Antibody Fv variants against a bacterial MarR family transcriptional regulator

The Fv covers a mostly helical surface of a bacterial MarR family transcriptional regulator. Its heavy chain (HC) lies over a glycine that links two helical stretches, and its light chain (LC) reaches across to a neighbouring helix.

Target sequence: MAEICIKRIYEAAEPDDGFRVLVDRLWPRGISKSRAALADWWKDIAPSPELRTWFGHKAEHFAEFAEKYRVELSTGTAGPTHMVTVAEHLKAGENITLLYGAKDPEINHARVLREWMYAMMDK

Starting Fv: VH: EVQLVQSGAEVKKPGASVKVSCKASGYRFTVYAIHWVRQAPGQGLEWIGGIQPLFDYTFYRRKFQGRVTMTADTSTSTVYMELSSLRSEDTAVYYCARADNNYDELGYWGQGTLVTVSS VL: DVQVTQSPSSLSASVGDRVTITCRSSESSSYGGGSSGVSWYLHKPGKAPQLLIYEASTRASGVPDRFSGSGSGTDFTLTISSLQPEDFATYYCQQKYLLYLTFGQGTKVEIK

Predicted structure:
Amino acid sequence: MAEICIKRIYEAAEPDDGFRVLVDRLWPRGISKSRAALADWWKDIAPSPELRTWFGHKAEHFAEFAEKYRVELSTGTAGPTHMVTVAEHLKAGENITLLYGAKDPEINHARVLREWMYAMMDK
Amino acid sequence: EVQLVQSGAEVKKPGASVKVSCKASGYRFTVYAIHWVRQAPGQGLEWIGGIQPLFDYTFYRRKFQGRVTMTADTSTSTVYMELSSLRSEDTAVYYCARADNNYDELGYWGQGTLVTVSS
Amino acid sequence: DVQVTQSPSSLSASVGDRVTITCRSSESSSYGGGSSGVSWYLHKPGKAPQLLIYEASTRASGVPDRFSGSGSGTDFTLTISSLQPEDFATYYCQQKYLLYLTFGQGTKVEIK
């Protein structure tokens, strides 16, 4: 069954990644377009610059960051726009891999995004 | 071209409810939130709340919480705003408006629906 | 609740005048997780409001270049460089904080 996966963009691309999409607002340092092997770049689905600045990558802020980020996703246009694409790929049996640059595998927005996407598909 | 067409004027008595419709066309209905804004006579614009149709995600100004319900029908591309327990101060022109992009600027507006609450 | 205050509440002006309207909010939009600016609207009786400016300084499609916006944080300004007959209207600023939109009380621009 096709899945929404998350993966650090610095890890090697694999065929099972399926539709590879970058969900950071800025291009990651030290990676070429050819190495990234992206299908697309969804800058607009990343947390707003204001939210990112407020968060400051502080672990103690992550719970509130995640709540605010879910509000951005649920009320804006990027969430619904890209959810249509996600649903189409999964229905076709293709995985989608959300790529991110942050080092921490638990305290990062891509994890929040993946969870949000699954929650919205149950509706 | 983007259009939002609202239902016609209504006259209601205090304590009743009113349900205003907003039919959208010319764009991908589920992608954009629809907001509701009203203007009472001699007053400024007042935001009521909004709905994101794809997720059926509603958000209301605290003042209206408990009295307002917004729904969306994706099959007809129509949003509804129902306001209950009406009072004379709810007399206003009610507008639906589409939020553009992620920043909730209201670029497209319906024509307005006059709701008059009188005894 | 975020409070948004416009200044002045009304003004009288002639065609050709430069008009400046200010908007101040009680909270910076940077706390809201959305756009960092305000939007400006023009509203005439019997008509729907019209978006003029968004994100503090970006003109909406079809809006003449005599309209400009500036500011950041909690203080924003709408400027009409040379007032035209069709510009006599009430102007509203609008800020977003989290889920919620808040309009200023409005500025009525009247013919002198």
């Amino acid at each position: 069954m096709a899945e929404i996966c998350i993966k650090r963009i610095y890890e090697a691309a694999e065929p099972d990644d399926g539709f590879r999409v970058l969900v950071d607002r800025l291009w990651p340092r030290g990676i070429s377009k050819s190495r990234a092997a992206l299908a697309d770049w969804w800058k607009d689905i990343a947390p707003s610059p204001e939210l990112r600045t407020w968060f400051g990558h502080k672990a103690e802020h992550f719970a509130e960051f995640a709540e605010k980020y879910r509000v951005e996703l649920s009320t804006g246009t990027a969430g619904p726009t890209h959810m249509v694409t996600v649903a189409e790929h999964l229905k076709a049996g293709e995985n989608i891999t959300l790529l991110y640059g942050a080092k921490d595998p638990e305290i990062n927005h891509a994890r929040v995004l993946r969870e949000w996407m699954y929650a919205m598909m149950d509706k | 071209e983007v259009q939002l067409v609202q239902s016609g004027a209504e006259v209601k008595k205090p304590g009743a409810s009113v349900k205003v419709s907003c039919k959208a066309s010319g764009y991908r209905f589920t992608v954009y939130a629809i907001h509701w804004v009203r203007q009472a006579p001699g007053q400024g614009l007042e935001w009521i709340g909004g709905i994101q149709p794809l997720f059926d995600y509603t958000f209301y100004r605290r003042k209206f919480q408990g009295r307002v319900t917004m729904t969306a029908d994706t099959s007809t591309s129509t949003v509804y705003m129902e306001l209950s327990s009406l009072r004379s101060e709810d007399t206003a022109v009610y507008y639906c408006a589409r939020a553009d992009n992620n920043y909730d600027e209201l670029g497209y507006w319906g024509q307005g629906t006059l709701v008059t609450v009188s005894s | 609740d975020v409070q948004v205050t416009q200044s002045p509440s009304s003004l009288s002006a002639s065609v050709g005048d430069r008009v400046t309207i200010t908007c101040r909010s009680s909270e910076s939009s940077s706390y809201g997780g959305g756009s960092s600016g305000v939007s400006w609207y023009l509203h005439k009786p019997g008509k729907a409001p019209q978006l003029l400016i968004y994100e503090a300084s970006t003109r909406a499609s079809g809006v003449p270049d005599r309209f400009s916006g500036s500011g950041s944080g909690t203080d924003f300004t709408l400027t009409i460089s040379s007032l035209q007959p069709e510009d006599f209207a009430t102007y509203y600023c609008q800020q977003k904080y989290l889920l919620y939109l808040t309009f200023g009380q409005g500025t009525k621009v009247e013919i002198k």

Numbering runs sequentially along each chain and follows no antibody scheme. Binder residues carry HC or LC, and all others belong to the target. At the start, the HC loops gather around Ser74 to Pro80, while the LC meets Ser48, Glu50, Trp54 and Val71. All structures and outcomes here are computed, and none has been tested in the laboratory.

1. HC N101G is computed to be unfavorable relative to the starting design. HC Asn101, in CDR-H3, only grazes Gly76 and Thr77. The glycine variant cannot be placed reliably on the target, so the contacts leave the loss unexplained.

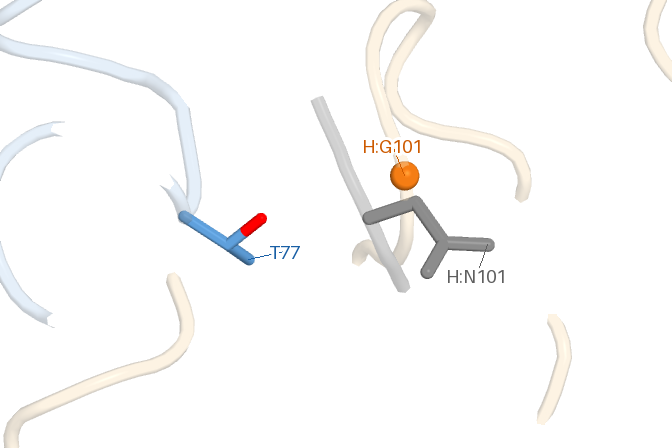
HC N101G beside Thr77, with the old side chain in gray, the new residue in orange and the target in blue. Each close-up shows one of several predicted models, with close polar atoms joined by dashes; a bond that most other predictions lack is treated as absent in the text.

2. HC F55W + HC D100Y scores below the starting design. HC Phe55, in CDR-H2, nestles against Ser74, Gly79, Pro80, Met83, Trp116 and Met120, a largely nonpolar patch that suits a phenyl ring. HC Asp100, in CDR-H3, just brushes Thr77. Either larger side chain could crowd the interface, but the modelled complex is uncertain and the two effects cannot be separated.

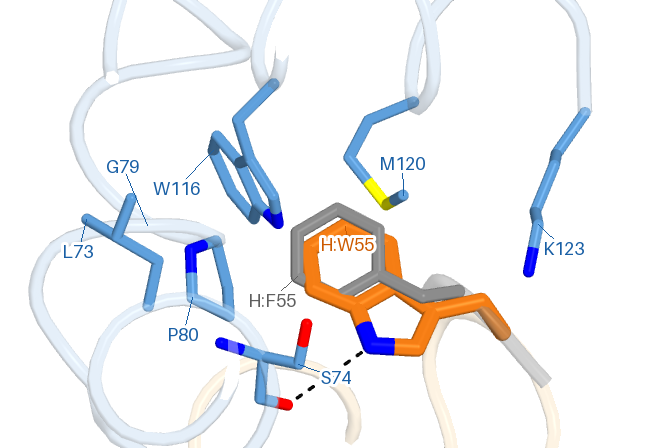
HC F55W among target residues including Ser74, Pro80, Trp116 and Met120.

3. With HC T58A, computed binding goes down sharply from the start. HC Thr58 has no stable contact with the target, and the variant has no dependable binding geometry. Its CDR-H2 neighbours HC Tyr57 and HC Phe59 both rest on Thr75, so the threonine may help hold them in place.

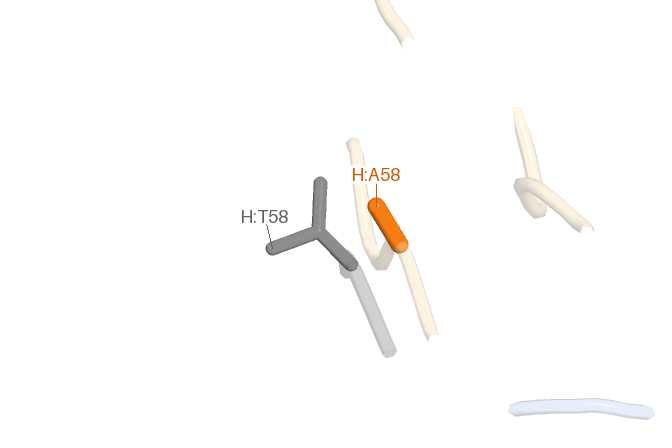
HC T58A, with no target residue near enough to be drawn.

4. HC F55Y is predicted to be very damaging to the starting design. It adds only a hydroxyl to the ring that lies against Pro80, Met83, Trp116 and Met120, yet the Fv no longer docks with confidence. The patch probably has little room for a larger, more polar ring, which would also fit the tryptophan in design 2.

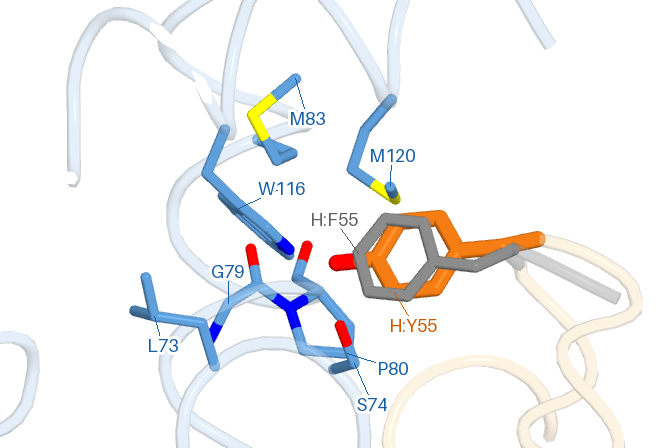
HC F55Y with nearby target residues, including Pro80, Met83, Trp116 and Met120.

5. LC L99E scores far above the start and is carried forward. LC Leu99, in CDR-L3, leans on Val71 alone, whereas the glutamate keeps that contact and also reaches Thr75. Elsewhere, HC Gln52 gains contact with Ser74. A longer side chain with a nonpolar stem and a polar tip plausibly suits this valine and threonine pair, although no salt bridge appears.

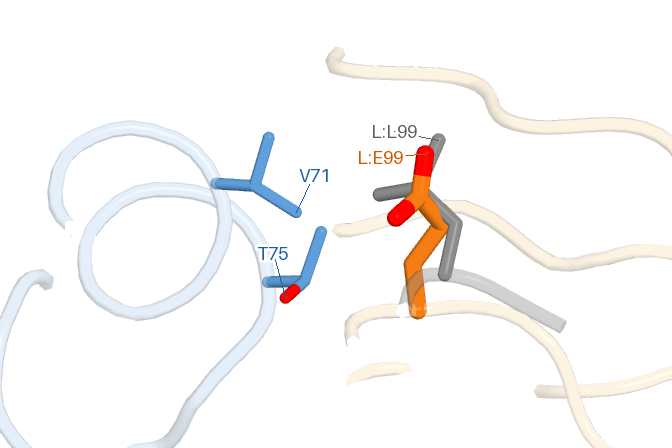
LC L99E next to target Val71 and Thr75.

6. HC T30I + HC N101G is predicted to be helpful when added to design 5, and both substitutions are kept. In CDR-H1, HC Thr30 skims Pro80, and the isoleucine skims Val84 as well. HC Gly101 lightly meets Thr77, where the asparagine in design 5 has no lasting contact. HC Val31 shifts from Thr77 to Pro80, and HC Tyr103 now lies against Glu50 and hydrogen bonds to it. Since HC N101G alone is unfavorable in design 1, either the isoleucine or the changed background may account for the difference.

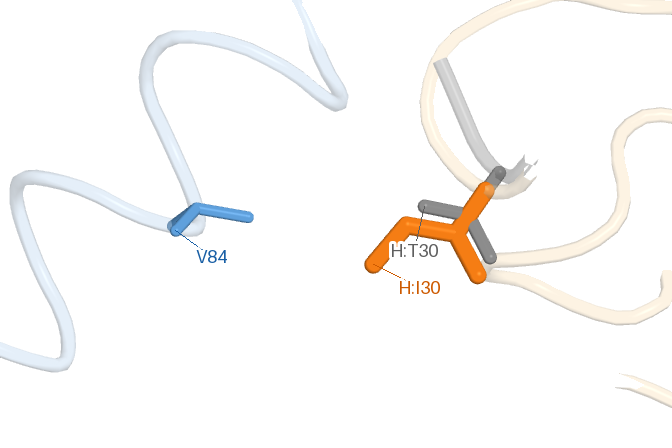
HC T30I near target Val84.

7. HC I30N + HC Y103I leaves computed binding about level with design 6, which remains the best design so far. HC Asn30 keeps only a faint touch on Pro80, and HC Ile103 gives up the tyrosine's packing and hydrogen bond with Glu50. Neither replaced side chain seems essential, unless the two effects cancel.

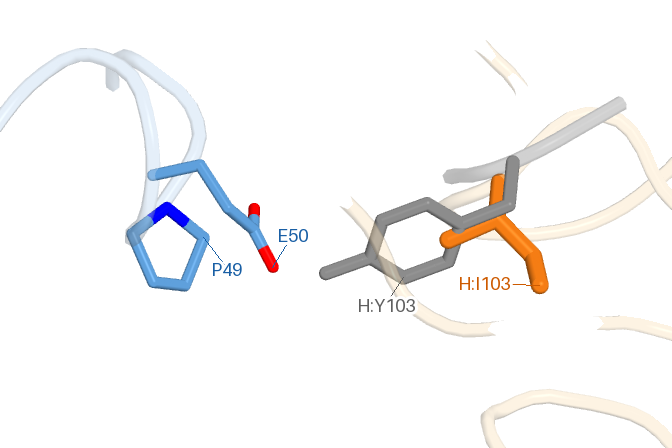
HC Y103I with target Pro49 and Glu50.

8. LC S29N is predicted to be harmless, but brings no gain over design 6 and is not kept. Neither serine nor asparagine at this CDR-L1 position engages the target steadily, which fits a neutral exchange of small polar residues.

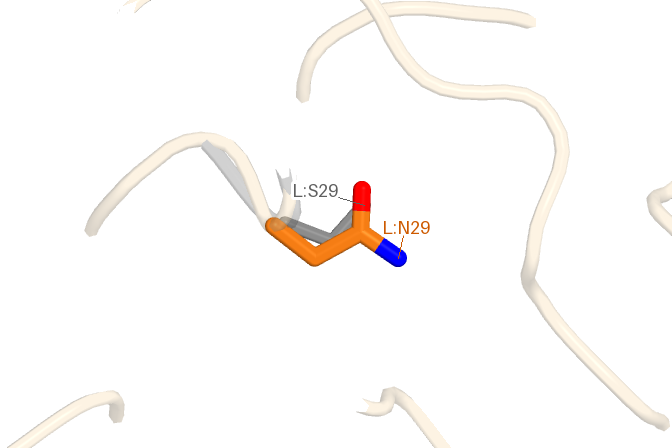
LC S29N, with no target residue within drawing distance.

9. Computed binding goes down when HC Q52Y is made in design 6. HC Gln52, in CDR-H2, sits against Ser74 and Pro80 and hydrogen bonds to the Gly76 backbone. Tyrosine trades all of these for contact with Thr75, and HC Phe55 loses Ser74. New interactions do not make up the difference: a salt bridge from HC Arg28 to Glu88, HC Leu54 against Val84, and a hydrogen bond from the HC Gly101 backbone to Thr77. The bulky ring may be pushing the HC into a poorer fit.

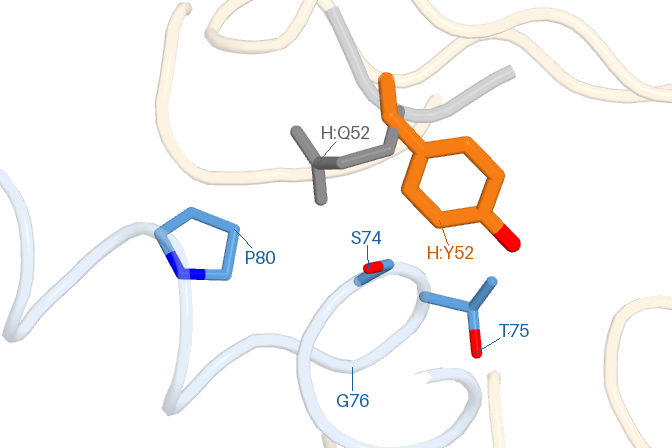
HC Q52Y beside target Ser74, Thr75, Gly76 and Pro80.

10. HC Q52F scores far below design 6. Phenylalanine cannot supply the glutamine's hydrogen bond to Gly76, and no trustworthy placement of the Fv emerges. Together with the tyrosine result, this suggests that the site prefers a slim, flexible polar side chain to an aromatic ring.

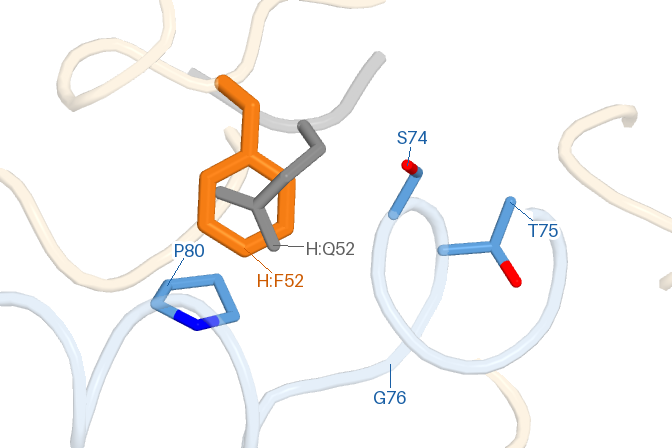
HC Q52F with target Ser74, Thr75, Gly76 and Pro80.

11. LC Y31F is predicted to be tolerated, roughly matching design 6 without replacing it. LC Tyr31, in CDR-L1, lies among Glu50, Leu51, Trp54 and Lys68, hydrogen bonding to Glu72 and, through its backbone, to Trp54. Phenylalanine loses both bonds and the Glu50 contact but keeps the remaining packing, so the ring appears to matter more than the hydroxyl.

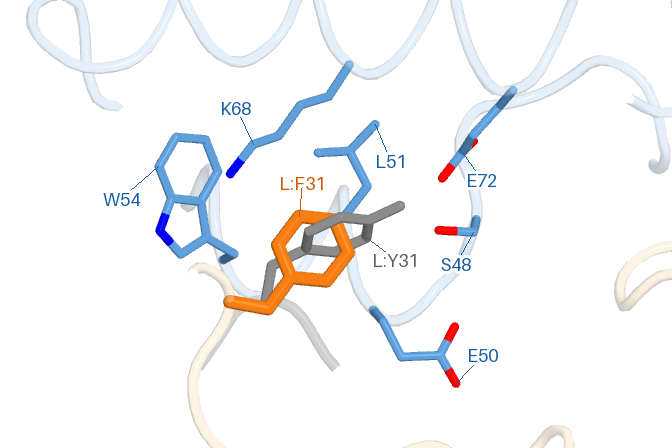
LC Y31F among target residues including Glu50, Leu51, Trp54, Lys68 and Glu72.

12. HC R28N + LC E99I is computed to be strongly unfavorable against design 6. HC Arg28, in CDR-H1, rests on Val84, a contact the asparagine lacks. LC Ile99 keeps Val71 but loses Thr75, resembling the starting leucine. Design 5 makes the missing glutamate a likely cause, though the arginine may also contribute.

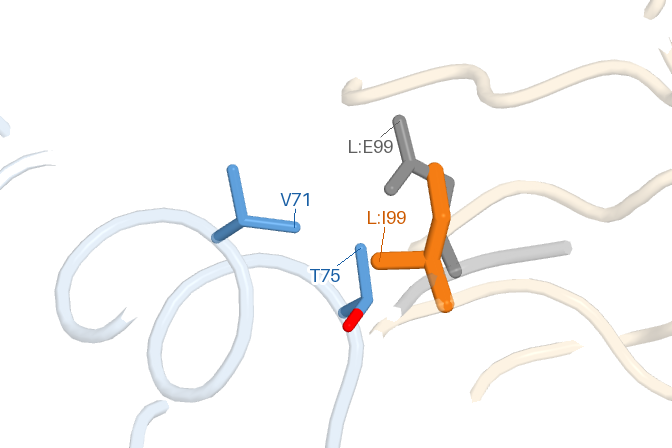
LC E99I next to target Val71 and Thr75.

13. LC Y97V scores about the same as design 6 and is not carried forward. LC Tyr97, in CDR-L3, makes only glancing contact with Lys68. Valine lets that go, while LC Leu98 settles against Val71, so the large ring seems dispensable.

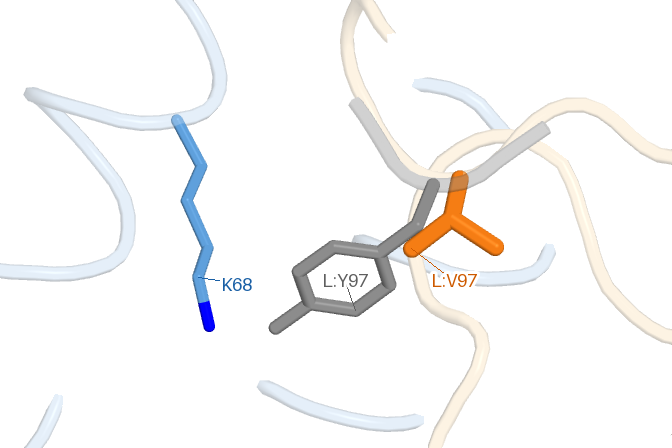
LC Y97V near target Lys68.

14. With HC D104G, computed binding goes up from design 6, and the substitution is kept. HC Asp104, in CDR-H3, scarcely reaches Thr75, and the glycine has no regular contact of its own. However, the backbones of HC Asp100 and HC Gly101 now hydrogen bond to Thr77. In exchange, HC Gln52 loses its Ser74 contact and Gly76 bond, and HC Tyr103 loses its bond to Glu50. Glycine's flexibility may let the loop fit more closely around Thr77.

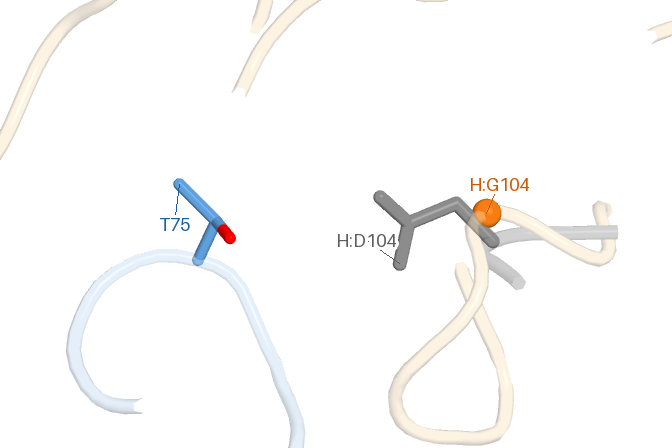
HC D104G near target Thr75.

Design 14 is the best overall, with a confidently modelled interface and predicted binding far above the start. It carries HC T30I + HC N101G + HC D104G + LC L99E.

Final Fv: VH: EVQLVQSGAEVKKPGASVKVSCKASGYRFIVYAIHWVRQAPGQGLEWIGGIQPLFDYTFYRRKFQGRVTMTADTSTSTVYMELSSLRSEDTAVYYCARADGNYGELGYWGQGTLVTVSS VL: DVQVTQSPSSLSASVGDRVTITCRSSESSSYGGGSSGVSWYLHKPGKAPQLLIYEASTRASGVPDRFSGSGSGTDFTLTISSLQPEDFATYYCQQKYLEYLTFGQGTKVEIK

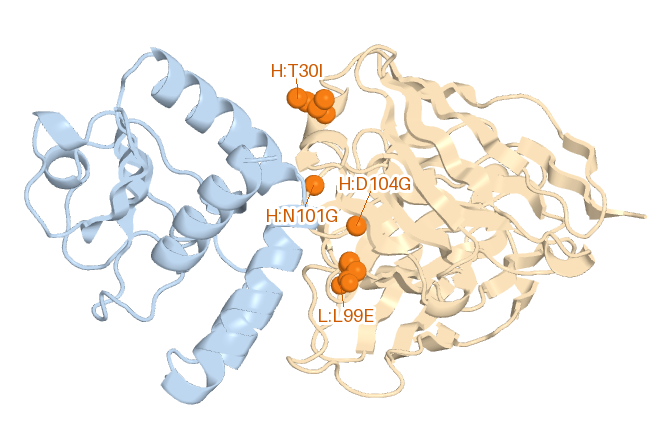
The whole final complex, with the target in pale blue, the Fv in pale orange and the side chains that differ from the start as orange spheres.

Against this target, the predictions favor phenylalanine at HC 55 on the nonpolar patch of Pro80, Met83, Trp116 and Met120, supported by a slender glutamine at HC 52 and threonine at HC 58. They favor glutamate at LC 99 near Val71 and Thr75, and a CDR-H3 whose backbone can hydrogen bond to Thr77, as it does with glycines at HC 101 and HC 104. At LC 31, either tyrosine or phenylalanine serves against Leu51, Trp54 and Lys68, while LC 29 and LC 97 tolerate the substitutions tried. The changes to avoid, by these predictions, are aromatic rings at HC 52, a larger or more polar ring at HC 55, alanine at HC 58 and branched nonpolar side chains at LC 99.